The target is a SAP domain-containing protein from Micrococcales, and the sequence here may be just one domain of it. Its binding site combines loops, a short stretch of strand and a helix, offering both exposed backbone and nonpolar side chains.

Target sequence: MAHIQTPVKGFTGKVAGVSFADGAGETEDPAALAYFERHGYTVEAAELTPKQKLQAEAKSLGLSEEGTKDELEARIAEHKAKGEQKPTDPPAGGEGKEQG

The starting design, a helical minibinder of 84 residues: SRRMLLKRLFREAARQALYAVRMGGAKGMQRVFKRTYRRYGLSEKDQDKGNQVMPHFYVMVKKNPSISKRMAMRRTMAFINEVV

The predicted pose of the binder on its target:
């Protein structure tokens, strides 16, 4: 699900099939999301899917991103329980490649 | 035809709203468009199209504060032709 903000302050109504109140709406419809992204709405991926969140967390911990949501969750939990390896990657300054 | 009518209605609503948008009033613009919807009894699907035009018009005018009325309406009409 994504949270969408119109560029029109206080807008109330339906756009591309999505209902907005006070400039804010929510949708999971990929077609609507593509429309909003193309047309200057603010699209906040309120959350990645649970699997996508787990994949991103596994990547940051240096773990495999493969498998189901449940497998990823167990892999991450096991990793955290055993050691406190930080999600930071190799000693090279990979973090310095930040971008806005 | 109905498409031609909608195009004219949205163009006219944007034209009437131009001053309000230039003065920073998104409320005035919304009022003009919603009054148009009521006055002509537009369906929800047709109102959705006007609600697509409204934010596009707002952003274009805000990003281009020196835009002439003629150019603002030309760009708006191009978008109206896409959504209607």
């Amino acid at each position: 699900m994504a949270h969408i903000q119109t560029p029109v302050k206080g807008f109330t109504g339906k756009v591309a099939g999505v209902s907005f109140a006070d400039g804010a709406g929510e949708t999971e419809d990929p077609a609507a999301l593509a429309y909003f992204e193309r047309h200057g709405y603010t699209v906040e991926a309120a959350e990645l899917t649970p699997k996508q969140k787990l994949q991103a967390e596994a990547k940051s911990l240096g773990l495999s991103e493969e498998g189901t949501k449940d497998e990823l969750e167990a892999r991450i939990a096991e990793h955290k329980a055993k050691g406190e390896q930080k999600p930071t990657d190799p000693p090279a300054g990979g973090e310095g490649k930040e971008q806005g | 035809s109905r498409r031609m009518l909608l195009k004219r209605l949205f163009r006219e609503a944007a034209r009437q709203a131009l001053y309000a948008v230039r003065m920073g009033g998104a409320k005035g613009m919304q009022r003009v468009f919603k009054r148009t919807y009521r006055r002509y009894g537009l369906s929800e699907k047709d109102q959705d199209k006007g609600n697509q035009v409204m934010p596009h018009f707002y952003v274009m005018v805000k990003k281009n504060p020196s835009i002439s009325k003629r150019m603002a309406m030309r760009r708006t009409m191009a978008f109206i032709n896409e959504v209607v």

Every structure here, and every gain, loss or tie, is computed rather than measured. Each trial changes the binder and is compared with the incumbent, the best design so far.

## Trial 1: K34N and Q52A

Problem: Binder K34 hydrogen-bonds to the backbone of target T12, while Q52 packs and hydrogen-bonds with target Y35. What do K34N and Q52A do?

Solution: Predicted affinity decreases, and no reliable pose emerges. Both shorter side chains may fall short of their partners.

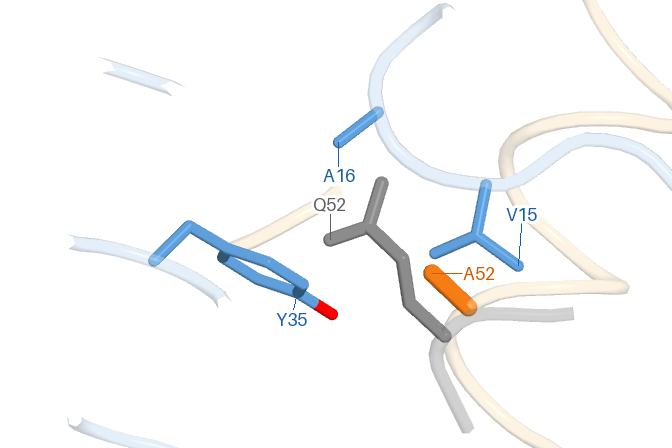
Q52A near target V15, A16 and Y35, with the old side chain gray, the new one orange and target residues blue. These views use one predicted model apiece and draw its polar contacts as dashes; the text counts only contacts that most of the models share.

## Trial 2: Q52T and F79N

Problem: Binder Q52 meets target Y35, and F79 rests against target H39. How do Q52T and F79N fare?

Solution: The predicted loss is large, with the pose uncertain. Threonine can hydrogen-bond but may lack the reach, and asparagine gives up an aromatic surface.

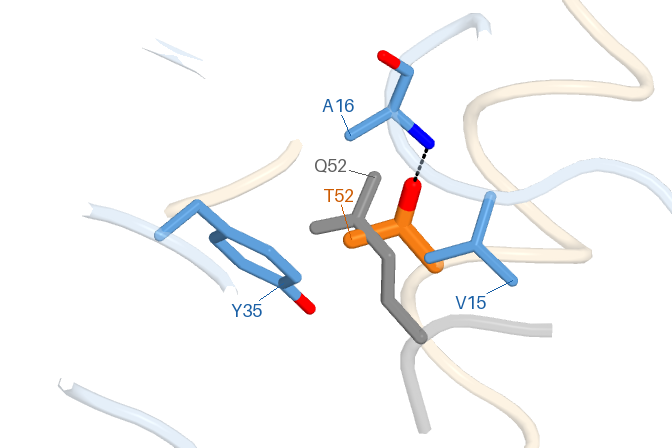
Q52T near target V15, A16 and Y35.

## Trial 3: Q52L and F79Y

Problem: What about Q52L and F79Y, again facing target Y35 and H39?

Solution: They rank far lower, without a dependable pose. Tyrosine keeps the ring, but leucine cannot hydrogen-bond to Y35, which may matter.

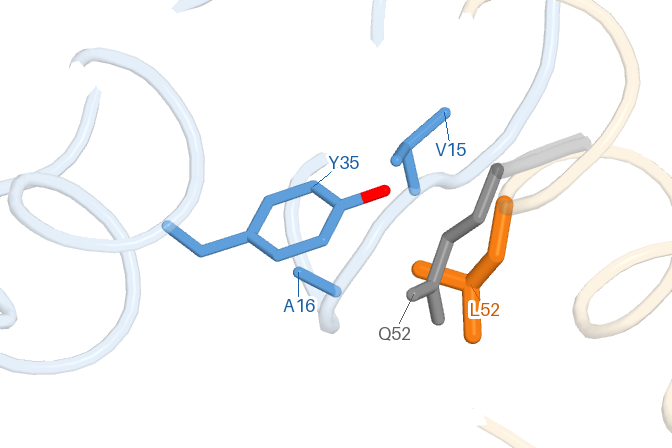
Q52L near target V15, A16 and Y35.

## Trial 4: N51D and F79H

Problem: Binder N51 touches target F11 and hydrogen-bonds to the K14 backbone, while F79 contacts target H39. What follows from N51D and F79H?

Solution: The pair is predicted to impair binding, and placement is unclear. Aspartate lacks asparagine's hydrogen-bond donor, a possible cause, though histidine may contribute.

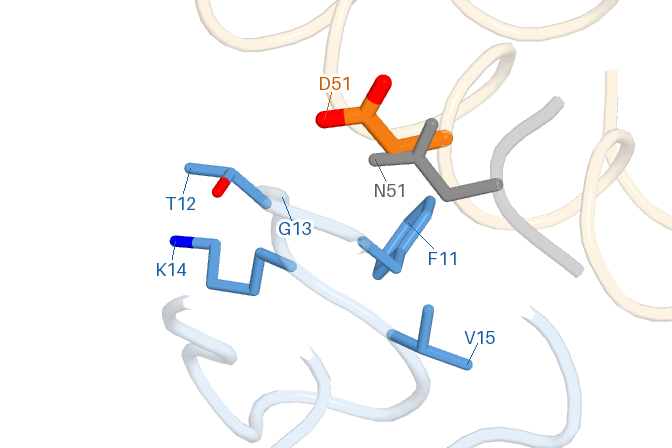
N51D beside target F11 through V15.

## Trial 5: A26P and M29L

Problem: In binder helix 2, A26 grazes target V8 and K9, and M29 leans on V8. How do A26P and M29L compare?

Solution: They rank lower and yield no trustworthy pose. Proline might disturb the helix, but its effect cannot be separated from leucine's.

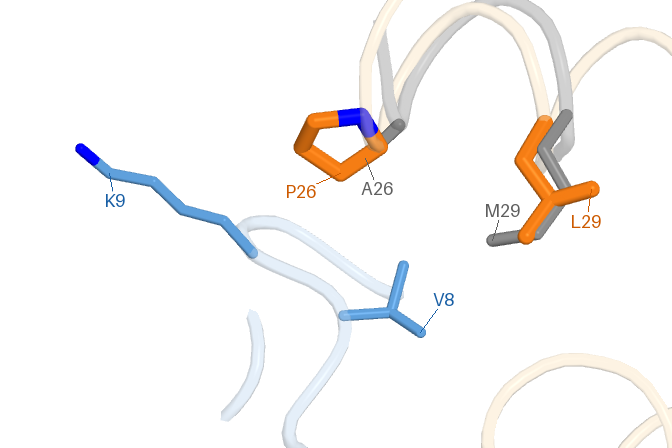
A26P and M29L near target V8 and K9.

## Trial 6: Q30H and K34R

Problem: Binder Q30 lies against target V8 and F11, and K34 reaches the T12 backbone. What happens with Q30H and K34R?

Solution: A loss is predicted, with no settled pose. The bulkier ring and guanidinium group may fit this loop poorly.

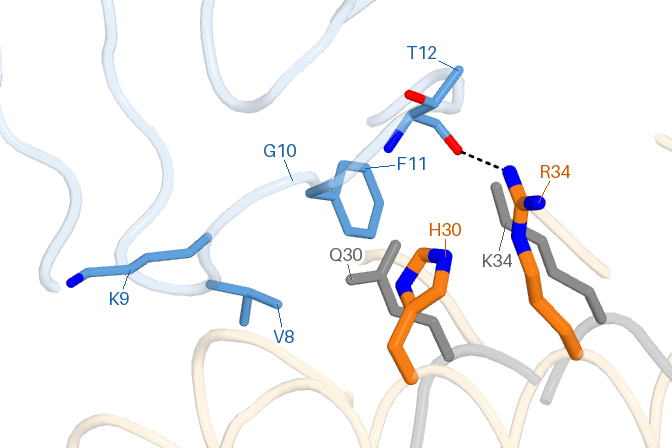
Q30H and K34R beside target V8 through T12.

## Trial 7: D48F and Q52V

Problem: Binder D48 packs against target V15 and A16 and hydrogen-bonds to the backbone of A16 and G17. How does D48F fare alongside Q52V, opposite target Y35?

Solution: Predicted affinity decreases sharply, and the pose is unresolved. Neither new side chain can hydrogen-bond, which likely strands the target's polar groups.

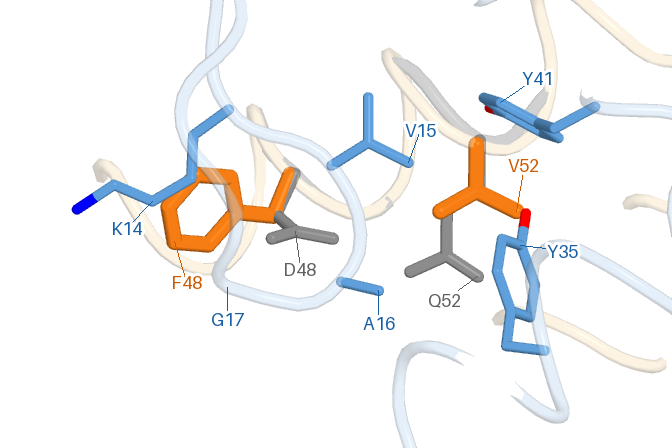
D48F and Q52V laid onto the earlier design's pose, near target V15, A16, G17 and Y35.

## Trial 8: N51L and Y58F

Problem: Binder N51 bonds to the target's K14 backbone, and Y58 covers target P7 and V8. What do N51L and Y58F do?

Solution: They are predicted to be very damaging, leaving no credible pose. Losing the amide at 51 is a plausible cause, although Y58's hydroxyl goes too.

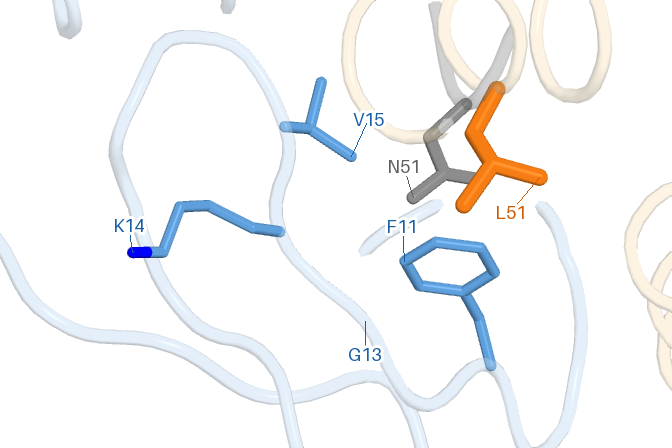
N51L laid onto the earlier design's pose, near target F11, K14 and V15.

## Trial 9: P55Q and V59N

Problem: In binder helix 3, P55 contacts target P7, V8 and Y41, and V59 touches P7. What comes of P55Q and V59N?

Solution: Predicted affinity increases greatly, and this becomes the incumbent. Q55 keeps proline's contacts, adds target T6 and hydrogen-bonds to the V8 backbone, while N59 still touches P7. The new bond and a more regular helix may both help, though neither change is tested alone.

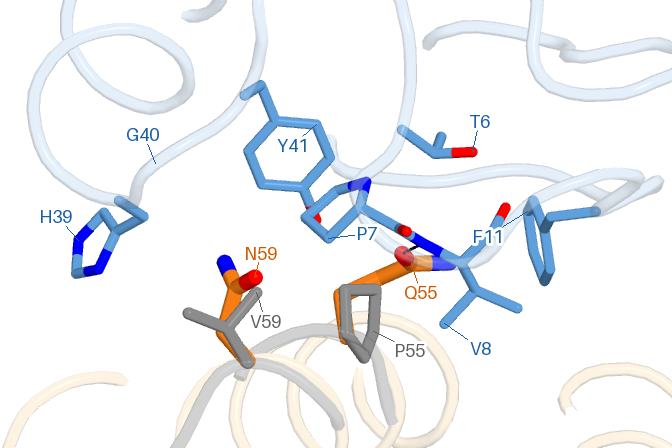
P55Q and V59N near target T6, P7, V8 and Y41.

## Trial 10: D48N and N51D

Problem: Binder D48 bonds to the backbone of target A16 and G17, and N51 to that of K14. What if D48N and N51D swap acid and amide?

Solution: A large loss is predicted. N48 only brushes K14, D51 keeps just its F11 contact, and their backbone bonds vanish. Elsewhere, binder Q52 gains target V15, but Q30 loses F11 and K34 loses T12. The target backbone seems to need donors and acceptors in particular places.

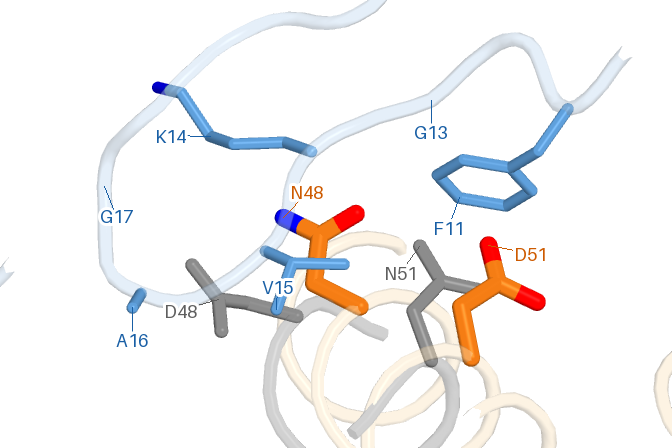
D48N and N51D near target F11, K14, A16 and G17.

## Trial 11: K34F and Y58V

Problem: Binder K34 bonds to the target's T12 backbone, and Y58 lies over target P7 and V8. Where do K34F and Y58V rank?

Solution: They rank far lower. F34 trades the bond for packing on target F11, and binder K62 gains a bond to the P7 backbone. V58 still touches P7 and V8, but probably covers them less fully than a ring.

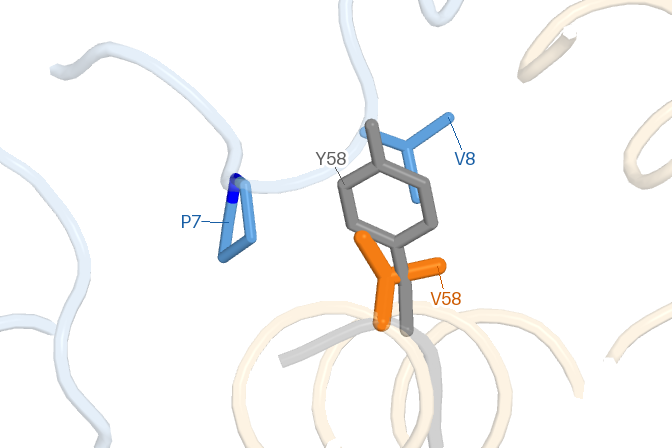
Y58V near target P7 and V8.

## Trial 12: M54W and F79I

Problem: Binder M54 sits against target F11, and F79 against target H39. What is the effect of M54W and F79I?

Solution: They are predicted to impair binding severely, and no clear pose forms. Tryptophan may crowd F11, while isoleucine lacks a flat face for H39.

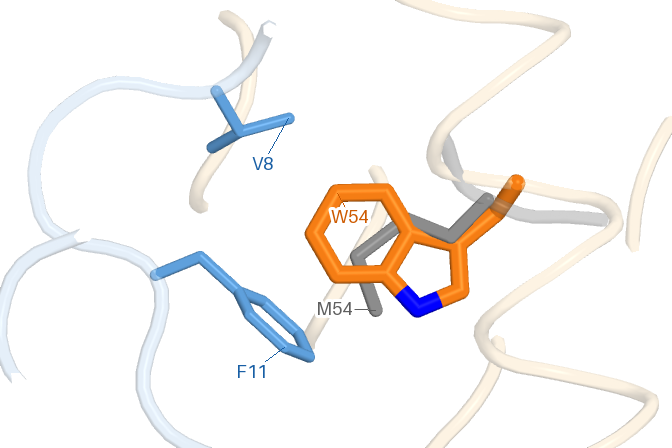
M54W near target V8 and F11.

## Trial 13: K34Q and E82D

Problem: Binder K34 bonds to the target's T12 backbone, whereas E82 has no lasting target contact. What do K34Q and E82D do?

Solution: They are predicted to be tolerated, ranking about level, so the incumbent stays. Q34 merely skims T12, and D82 makes no steady contact. The T12 bond therefore looks dispensable.

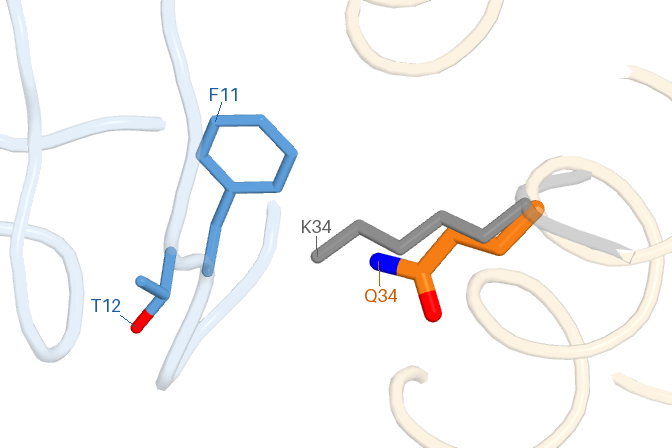
K34Q near target F11 and T12.

## Trial 14: D48N and Y58Q

Problem: Binder D48 holds the backbone of target A16 and G17, and Y58 covers target P7 and V8. How do D48N and Y58Q fare?

Solution: Predicted affinity decreases. N48 retains only its K14 contact, Q58 still meets P7 and V8, and binder M29 leaves V8. Binder Q30 gains bonds to the G10 and T12 backbone, and N59 reaches target G40, but these apparently cannot replace the acid and the ring.

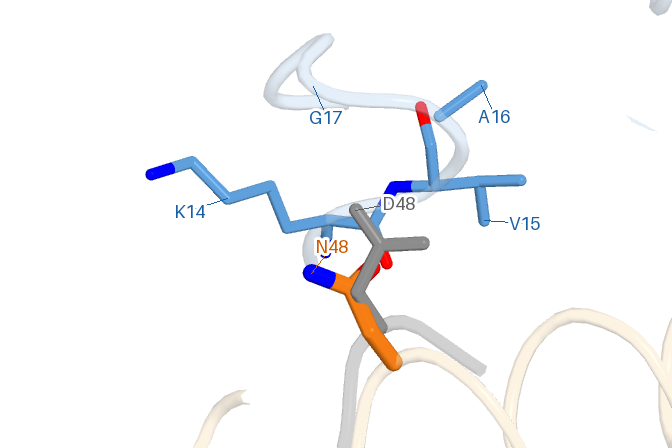
D48N beside target K14 through G17.

## Trial 15: M29I and A72L

Problem: Binder M29 touches target V8, while A72 in helix 4 has no steady contact. What results from M29I and A72L?

Solution: The pair is predicted to be advantageous and becomes the incumbent. Neither new residue touches the target consistently, so contacts do not explain the gain. Better packing within the binder is one possibility.

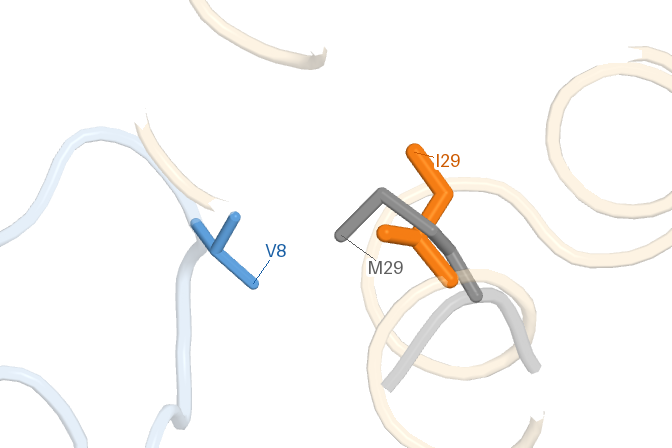
M29I near target V8.

## Trial 16: Q30V and D48R

Problem: Binder Q30 packs on target V8 and F11 and now bonds to the K9 backbone, while D48 grips K14 through G17. What about Q30V and D48R?

Solution: The predicted loss is steep, and the pose doubtful. Valine cannot make Q30's bond, and arginine puts a positive donor beside target K14, where an acceptor seems needed.

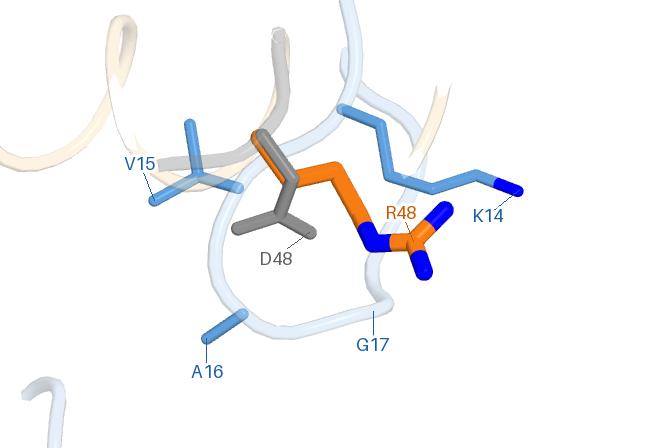
D48R laid onto the earlier design's pose, beside target K14 through G17.

## Trial 17: Q30R and Q55W

Problem: Binder Q30 and Q55 bond to the backbone of target K9 and V8, respectively. How do Q30R and Q55W compare?

Solution: They rank much lower, with no convincing pose. Both may be too large to nestle against the loop.

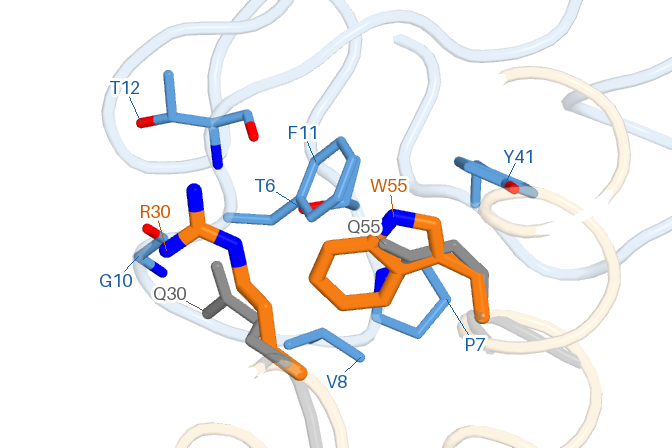
Q55W and Q30R laid onto the earlier design's pose, near target P7, V8, F11 and Y41.

## Trial 18: M54K and K62E

Problem: Binder M54 packs against target V8 and F11, and K62 bonds to the P7 backbone. What follows from M54K and K62E?

Solution: Predicted affinity falls markedly. K54 keeps F11 but loses V8, E62 hardly reaches P7, and binder K34 loses its T12 bond. A charge likely suits the nonpolar patch poorly, and glutamate cannot donate to proline's carbonyl.

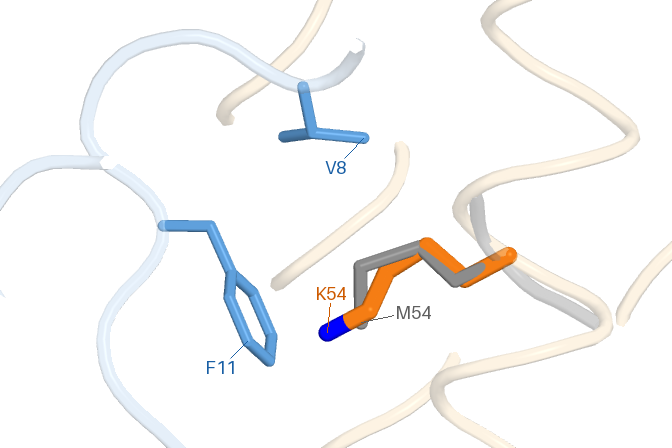
M54K near target V8 and F11.

## Trial 19: Q55P and N59V

Problem: Binder Q55 contacts target T6, P7, V8 and Y41, and N59 touches P7. What happens when Q55P and N59V restore the starting residues?

Solution: A large loss is predicted. P55 lacks the T6 contact and V8 backbone bond, V59 still touches P7, and binder M54 loses V8. This mirrors trial 9, again without separating the two changes.

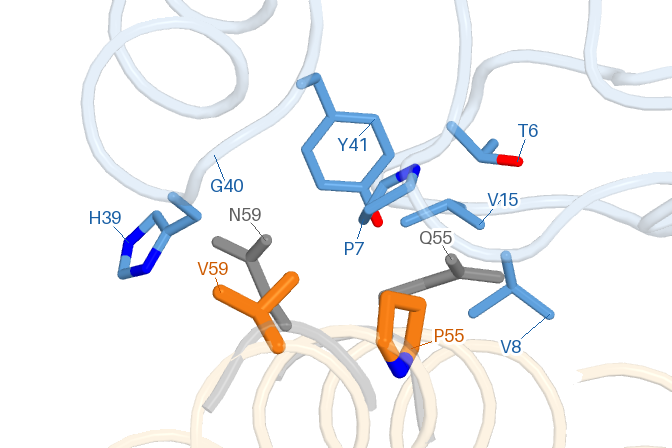
Q55P and N59V near target T6, P7, V8 and Y41.

## The final design

The overall best comes from trial 15 and carries M29I, P55Q, V59N and A72L. It ranks far higher than the start, with a confidently predicted interface.

Final sequence: SRRMLLKRLFREAARQALYAVRMGGAKGIQRVFKRTYRRYGLSEKDQDKGNQVMQHFYNMVKKNPSISKRMLMRRTMAFINEVV

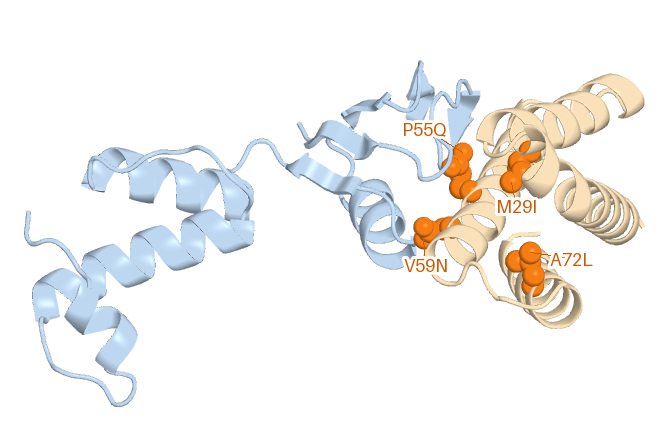
The final complex, with the target pale blue, the binder pale orange and side chains that differ from the start as orange spheres.

## What this target wants

Because the changes come in pairs, individual preferences are inferences. The predictions favor a binder whose helix 3 hydrogen-bonds to exposed target backbone: an acid at 48 for A16 and G17, an amide at 51 for K14, and glutamine at 55 for V8, together with N59. Binder Q30 and K62 add bonds to the K9 and P7 backbone, and E44 forms a salt bridge with target K14.

For packing, they favor flexible, nonpolar methionine at 54 against target V8 and F11, tyrosine at 58 over P7 and V8, and phenylalanine at 79 against H39. Glutamine at 52 both packs and bonds with Y35. Position 34 appears to accept lysine or glutamine, and I29 with L72 is favored without steady target contact.

The predictions argue against swapping the acid and amide at 48 and 51, replacing hydrogen-bonding residues with nonpolar ones, adding bulk at 30, 54 or 55, putting a charge at 54, and restoring proline at 55 with valine at 59.